# Fitting a Helical Minibinder to Catechol 2,3-Dioxygenase

A phenylalanine on one helix of catechol 2,3-dioxygenase from Staphylococcaceae offered its aromatic ring to both helices of a 64-residue minibinder. All structures and binding effects described here were computed, and none was measured.

Target sequence: MNFHNDNPQVTNITLNIQDLSKMKDFYINILGMKLIEESEAGFVAGFEGSTHTFTFEVLEKGRVAEQSEAGLFHIAILLPTRSDLGRFIKYMFGRQIPLSGGDHLVSEATYLVDPEGNGIEVYVDRDPDTWSWSNGQVVMDTLALDFASIVESSRNTEWSGMPEGTIIGHLHLKGGVEIDPDFYDNYGFEIATKVMSAYFLASNKYHHHIAVNKWHSNKARIDAMNTYGLKAFNILMPDAASETVETPEGIKMVVN

Starting binder: MSEDFKELMKKIFKIFKEQIIKLLKILSKLKEDGKINKEEYEIALKFLINSWGEMSSLYQKMFM

Folding the sequences together gives this model.
Amino acid sequence: MNFHNDNPQVTNITLNIQDLSKMKDFYINILGMKLIEESEAGFVAGFEGSTHTFTFEVLEKGRVAEQSEAGLFHIAILLPTRSDLGRFIKYMFGRQIPLSGGDHLVSEATYLVDPEGNGIEVYVDRDPDTWSWSNGQVVMDTLALDFASIVESSRNTEWSGMPEGTIIGHLHLKGGVEIDPDFYDNYGFEIATKVMSAYFLASNKYHHHIAVNKWHSNKARIDAMNTYGLKAFNILMPDAASETVETPEGIKMVVN
Amino acid sequence: MSEDFKELMKKIFKIFKEQIIKLLKILSKLKEDGKINKEEYEIALKFLINSWGEMSSLYQKMFM
Repeated sequence: MNFHNDNPQVTNITLNIQDLSKMKDFYINILGMKLIEESEAGFVAGFEGSTHTFTFEVLEKGRVAEQSEAGLFHIAILLPTRSDLGRFIKYMFGRQIPLSGGDHLVSEATYLVDPEGNGIEVYVDRDPDTWSWSNGQVVMDTLALDFASIVESSRNTEWSGMPEGTIIGHLHLKGGVEIDPDFYDNYGFEIATKVMSAYFLASNKYHHHIAVNKWHSNKARIDAMNTYGLKAFNILMPDAASETVETPEGIKMVVN
Repeated sequence: MSEDFKELMKKIFKIFKEQIIKLLKILSKLKEDGKINKEEYEIALKFLINSWGEMSSLYQKMFM
């Protein structure tokens, strides 16, 4: 059951950042991602055994987005096993970095914020054989996360950085004036479900590779190239010509 | 549930979260200073994580 094979999926996320030192420390030393390359202009982080990457580009005099603008809601990092999430929880609490959580039925997730306010989700999937489907749509919810049960699944093992097999699971965006699921359908991301007016979009019968909500946003991102936060993201689309387009949210999407 | 009670509970949860974080800091310091061993650290850490989870569950049930 591999929902991130040669199908449409997010493969890279690019962030404009202010503080190279703090951001590198957070993603490399605290989260334990793999440092792929670095310079005074930024760095690239990834995971052992994966081609998925995060690109961080220093922007010296960038614009600060209004909260009502479209953009990043969460970057979601998928761990291989439930015990990996248990180790992550113990580790982060031991470092006094608070986590919130949610049980989404298909997945168990924790949430945190990076030093520049970008949302990060770290999660695991439940066995797809346990997922419920109603009228062709996957059933998702937000229940209280059972931190204790997840922690117990790790027994006495410790976190040693992002384990091999970790990937970008999905990207959750805040939408602009309108959410346009047909735009994403053109790139192979079909509606997997709609919850509280948010669209959860997937290929390969996953629960979602991309999500877009409008819970607190009402206009497209202005000048994303020169604005701190989400600058661009890449998707894999087999058999498509390489191109770069602007999404309805005002974000650059690179098709490879 | 009354609005005054909801506001009180939100304040209680905020204070509780803040105290859990302070206790985690104390716990980390005790381990670093060698004043508690690994087993003692794990017991206390799991207790604080469980307390956090129970409080988070209650908050969600009250405020969805």

The binder's Leu24, Leu45, Ile49 and Trp52 surrounded that ring, target Phe93. Each mutant was compared with the incumbent, the best design so far, beginning with the starting binder.

## Lysine 46 to isoleucine, glycine 53 to isoleucine

On the binder's second helix, Lys46 lay against target Val151 and formed a salt bridge with Glu152, while Gly53 grazed target Phe147. The predicted affinity of this mutant trailed the incumbent's by far.

Ile46 kept only the Val151 contact, and Ile53 pressed against Phe147. Binder Ile49 lost Val151, and binder Lys38 lost its salt bridge to target Glu158. Added bulk at 53 may have displaced the helix.

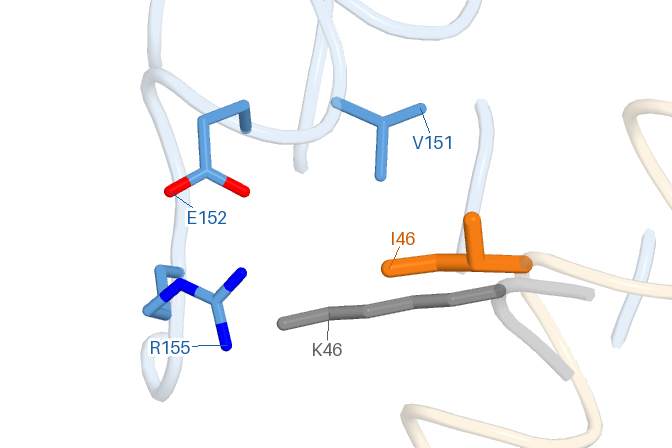
Lysine 46 to isoleucine, with the old side chain gray, the new one orange, and target Val151, Glu152 and Arg155 blue. These views use one predicted model apiece and draw its polar contacts as dashes; the text follows the consensus of the predictions, so the two can differ.

## Lysine 38 to arginine, lysine 46 to isoleucine

These second-helix lysines paired with target Glu158 and Glu152, respectively. Swapped into the incumbent, the mutations did not appreciably alter predicted binding and were dropped.

Arg38 preserved its salt bridge, while Ile46 touched only Val151, suggesting that the Glu152 pairing was dispensable.

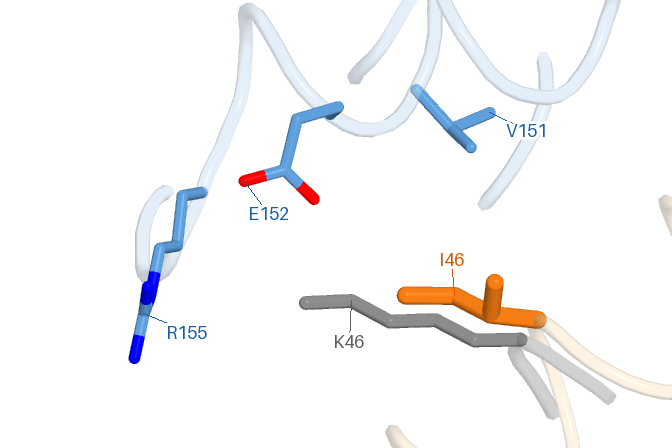
Lysine 46 to isoleucine beside target Val151, Glu152 and Arg155.

## Leucine 45 to lysine, serine 57 to asparagine

Leu45 rested on target Lys90 and Phe93; farther along the second helix, Ser57 brushed target Ala144. For predicted binding, the pair was detrimental.

Asn57 settled against Ala144. Lys45 hydrogen-bonded to the Lys90 backbone but left Phe93, plausibly a poor exchange for nonpolar packing.

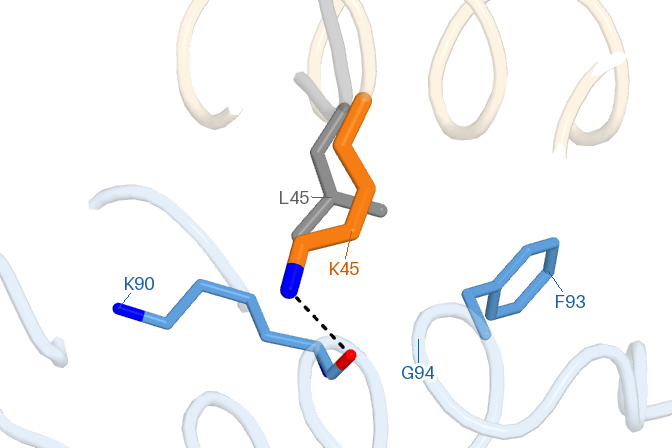
Leucine 45 to lysine beside target Lys90, Phe93 and Gly94.

## Leucine 45 to tyrosine, glutamine 60 to tryptophan

Leu45 contacted target Lys90 and Phe93, while Gln60, late in the second helix, skimmed target Thr142, Leu143 and Ala144. Set against the incumbent, this mutant was a far weaker predicted binder.

It could not be placed reliably on the target. Either large ring might have crowded the interface.

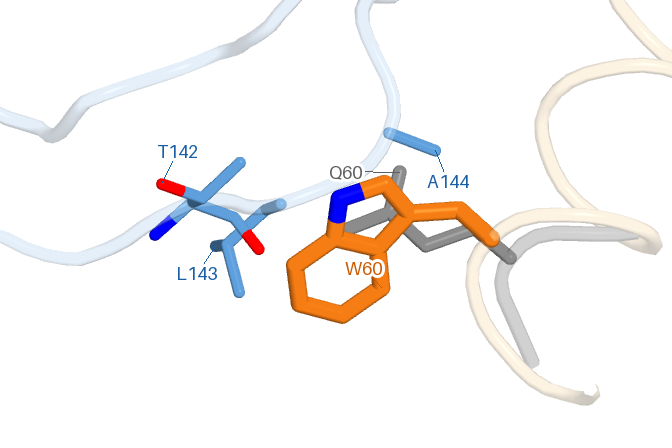
Glutamine 60 to tryptophan, overlaid on the earlier pose, beside target Thr142, Leu143 and Ala144.

## Glutamine 19 to lysine, lysine 46 to isoleucine

Gln19, on the first helix, had no lasting target contact; Lys46 met target Val151 and Glu152. The mutations were expected to leave binding about as tight, and the incumbent stayed.

Lys19 found no partner, Ile46 retained Val151, and binder Lys17 reached target Pro98. Again, the charge at 46 seemed unnecessary.

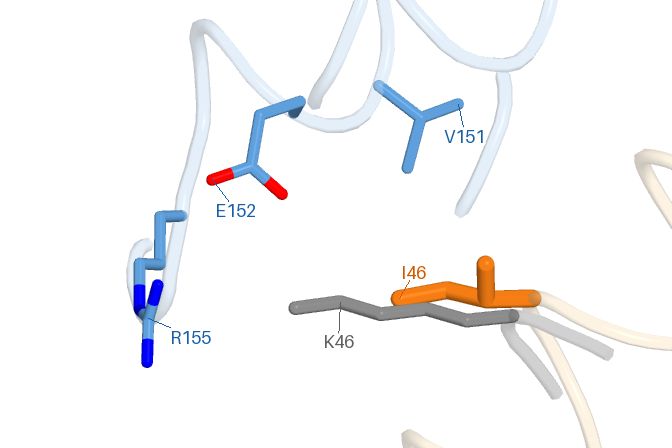
Lysine 46 to isoleucine near target Val151, Glu152 and Arg155.

## Leucine 24 to isoleucine, isoleucine 49 to glutamate

First-helix Leu24 touched target Phe93 and Gln96. Second-helix Ile49 nestled among target Ile89, Lys90, Phe93, Phe147 and Val151. The computed affinity fell far below the incumbent's.

No trustworthy binding geometry emerged. The likelier cause was Glu49, since burying a carboxylate among mostly nonpolar groups strips away its water with little compensation.

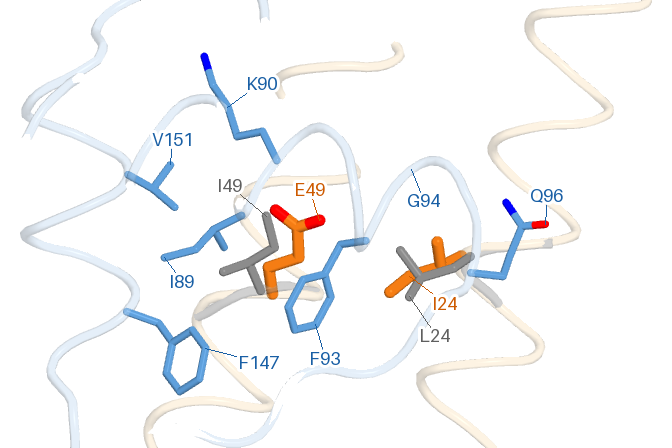
Isoleucine 49 to glutamate and leucine 24 to isoleucine, overlaid on the earlier pose, near target Ile89, Phe93, Gln96, Phe147 and Val151.

## Asparagine 50 to valine, serine 56 to tryptophan

On the second helix, Asn50 lay against target Ala148, and Ser56 lacked a steady partner. Introduced into the incumbent, the mutations boosted predicted binding, and both were carried forward.

Val50 kept Ala148, while Trp56 covered target Ser100 and Gly101 and hydrogen-bonded to the Gly101 backbone. Glycine leaves a strand accessible to a flat ring, and valine suits alanine's methyl group, so either mutation could have helped.

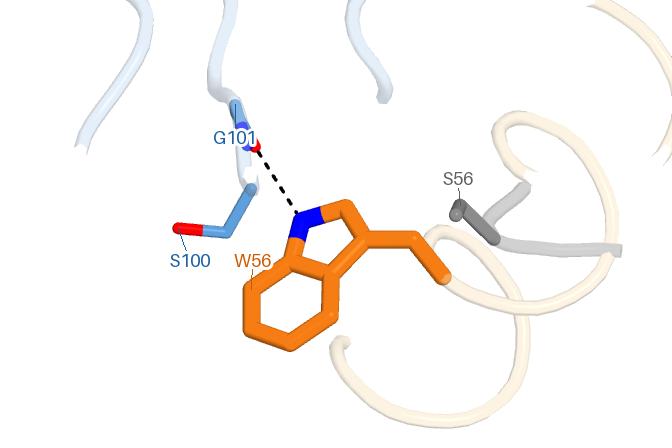
Serine 56 to tryptophan beside target Ser100 and Gly101.

## Leucine 24 to isoleucine, glutamine 60 to aspartate

Leu24 met target Phe93 and Gln96, while Gln60 now grazed target Gly101, Gly102 and Thr142 through Ala144. For modelled binding, the combination was severely detrimental.

Ile24 kept both partners and added target Gly94, whereas Asp60 made no steady contact. Suspicion thus fell on the aspartate, although the contacts did not explain so large a loss.

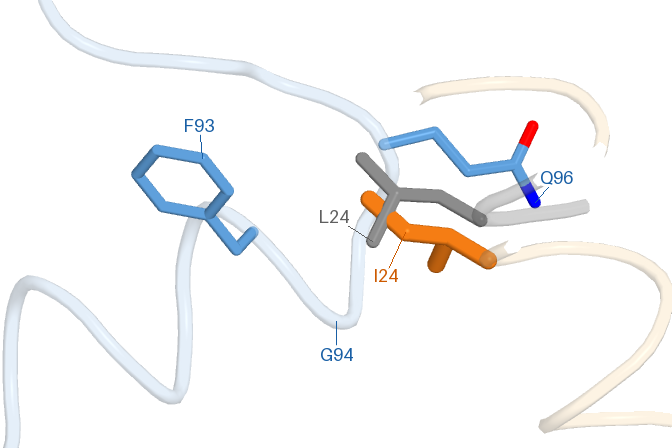
Leucine 24 to isoleucine beside target Phe93, Gly94 and Gln96.

## Leucine 24 to glutamine, serine 57 to valine

Leu24 leaned on target Phe93 and Gln96, and Ser57 just reached target Ala144. Compared with the incumbent, this mutant was predicted to bind far more weakly.

Its position on the target was uncertain. A polar amide may have suited Phe93 poorly, or branched valine may have strained the helix.

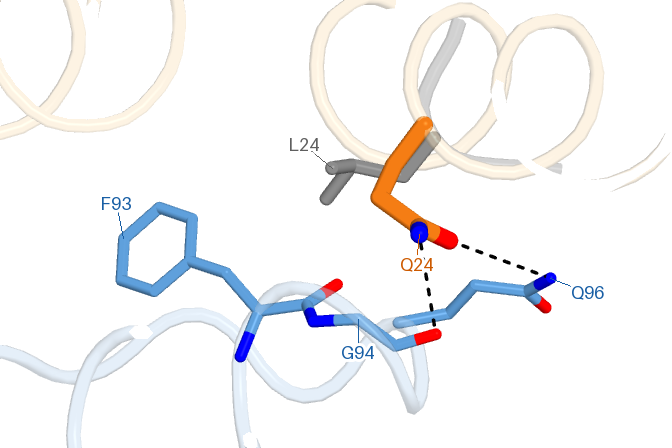
Leucine 24 to glutamine beside target Phe93, Gly94 and Gln96.

## Glutamate 42 to glutamine, leucine 45 to tyrosine

Glu42 formed a salt bridge with target Lys90; one turn along, Leu45 touched that lysine and Phe93. The mutations were expected to leave the binder holding much less tightly.

Again, no dependable pose emerged. Both mutants carrying Tyr45 had fared this way, suggesting an oversized ring, though neutralizing Glu42 could also have contributed.

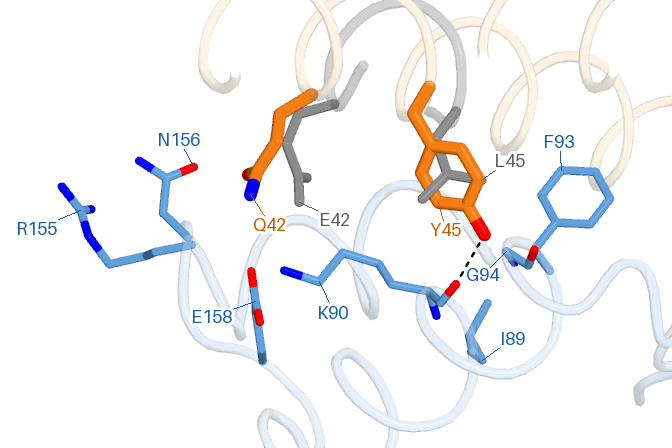
Leucine 45 to tyrosine and glutamate 42 to glutamine near target Lys90, Phe93, Arg155 and Asn156.

## Lysine 46 to isoleucine, serine 57 to asparagine

In this incumbent, Lys46 touched only target Val151, and Ser57 brushed target Ala144. The mutant's predicted affinity exceeded the incumbent's, and both mutations were kept.

Ile46 retained Val151, while Asn57 fitted against Ala144 and hydrogen-bonded to the target's Leu145 backbone. Binder Glu42 gained a hydrogen bond to the target's Asn156 backbone, and Trp56 reached target Phe147. Asparagine's longer reach plausibly helped, a benefit that Lys45 may earlier have masked.

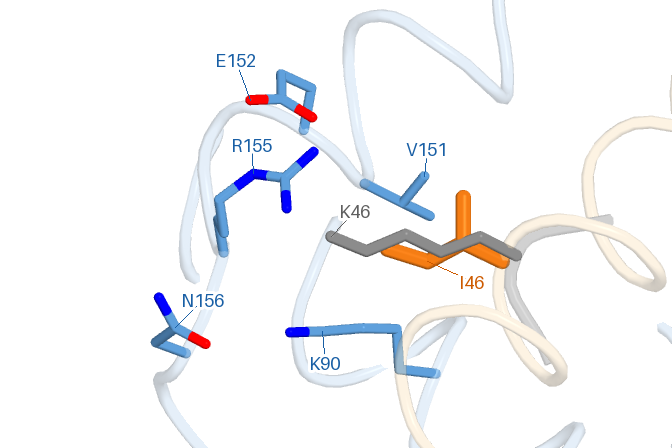
Lysine 46 to isoleucine among target Lys90, Val151, Glu152, Arg155 and Asn156.

## Leucine 24 to isoleucine, serine 51 to lysine

Leu24 contacted target Phe93 and Gln96; second-helix Ser51 had no stable partner. Placed in the incumbent, the mutations left computed binding essentially unaltered and were not adopted.

Ile24 kept Phe93 and traded Gln96 for Gly94, while Lys51 remained unengaged. This tolerance further implicated Glu49 and Asp60 in the earlier losses.

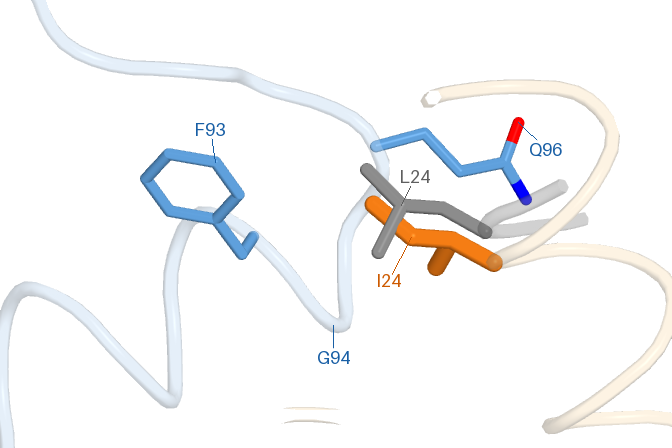
Leucine 24 to isoleucine near target Phe93, Gly94 and Gln96.

## Lysine 38 to histidine, tryptophan 56 to tyrosine

Lys38 paired with target Glu158, and Trp56 covered target Ser100, Gly101 and Phe147. For predicted binding, the mutations were roughly neutral, and the incumbent remained.

His38 hydrogen-bonded to Glu158. Tyr56 lost Phe147 but preserved the strand contacts and backbone hydrogen bond, which apparently sufficed.

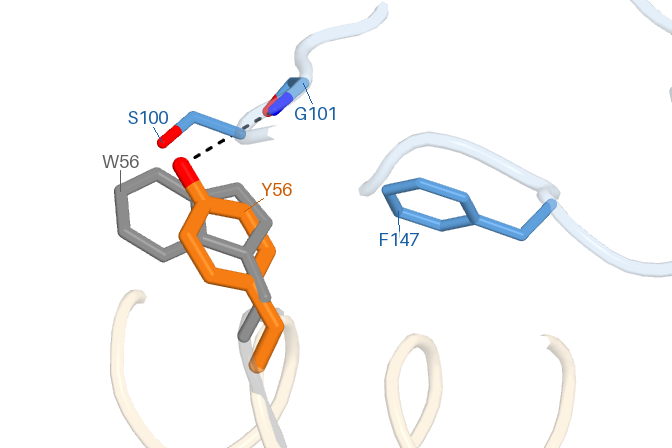
Tryptophan 56 to tyrosine beside target Ser100, Gly101 and Phe147.

## Isoleucine 43 to aspartate, methionine 55 to glycine

Neither second-helix residue had touched the target consistently. Set against the incumbent, the mutant was a stronger predicted binder and replaced it.

Asp43 formed a salt bridge with target Arg155, binder Lys17 met target Pro98, and Gly55 remained without a partner. The new charge pair was the likeliest explanation, though it was never tested alone.

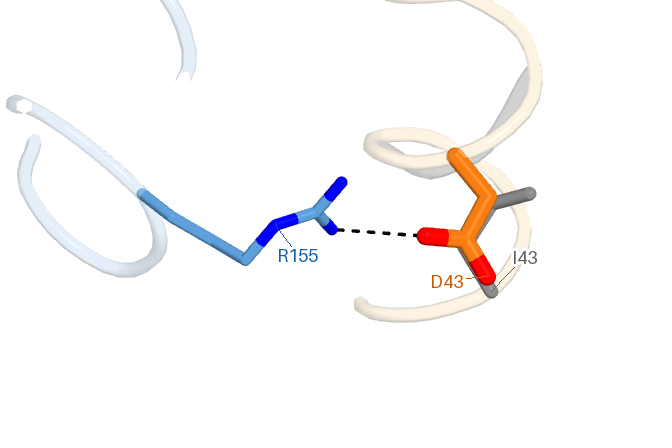
Isoleucine 43 to aspartate beside target Arg155.

## Lysine 38 to isoleucine, tryptophan 52 to isoleucine

Lys38 bridged to target Glu158. Second-helix Trp52 lay among target Phe93, Pro98, Leu99 and Phe147, hydrogen-bonding to the Leu99 backbone. By prediction, the mutations left the binder attached far less tightly.

Ile38 scarcely reached Glu158, and Ile52 kept only Phe93. Binder Trp56 also lost Ser100 and its Gly101 hydrogen bond, suggesting that Trp52 had supported its neighbor. The missing salt bridge may have added to the cost.

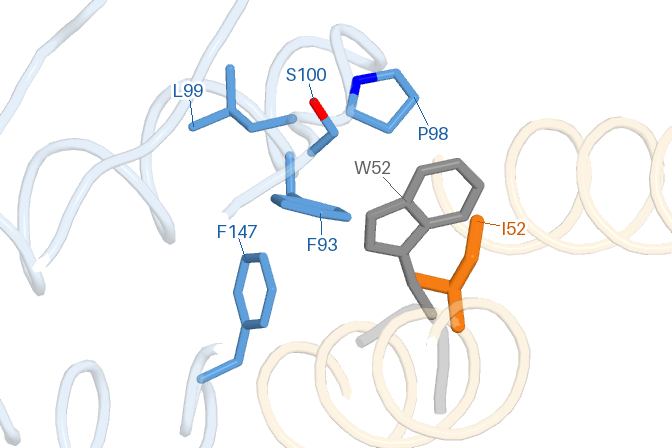
Tryptophan 52 to isoleucine among target Phe93, Pro98, Leu99, Ser100 and Phe147.

## The resulting design

The best design carried Asp43, Ile46, Val50, Gly55, Trp56 and Asn57. Its interface was confidently modelled, and its predicted binding far surpassed the starting binder's.

Final sequence: MSEDFKELMKKIFKIFKEQIIKLLKILSKLKEDGKINKEEYEDALIFLIVSWGEGWNLYQKMFM

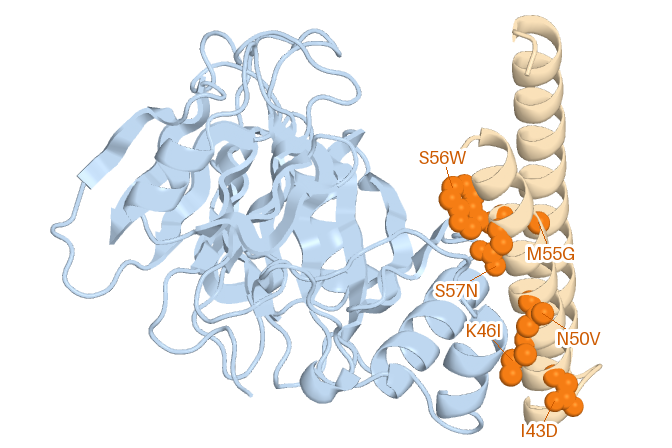
The final complex, with the target pale blue, the binder pale orange and side chains differing from the start as orange spheres.

## What this target wants

The predictions favored a nonpolar core around target Phe93 and Phe147, supplied by binder Leu45, Ile49, Trp52 and either leucine or isoleucine at 24. Beside it, they favored tryptophan or tyrosine at 56 against the target strand, Asn57 bonded to the target backbone, and Ile46 and Val50 against the target helix. At the rim, binder Lys38, Glu42 and Asp43 complemented target Glu158, Lys90 and Arg155, respectively.

Because mutations came in pairs, individual penalties remained inferences. The predictions argued against charged or polar residues at binder positions 24, 45 and 49, tyrosine at 45, bulk at 53, aspartate or tryptophan at 60, and shrinking Trp52.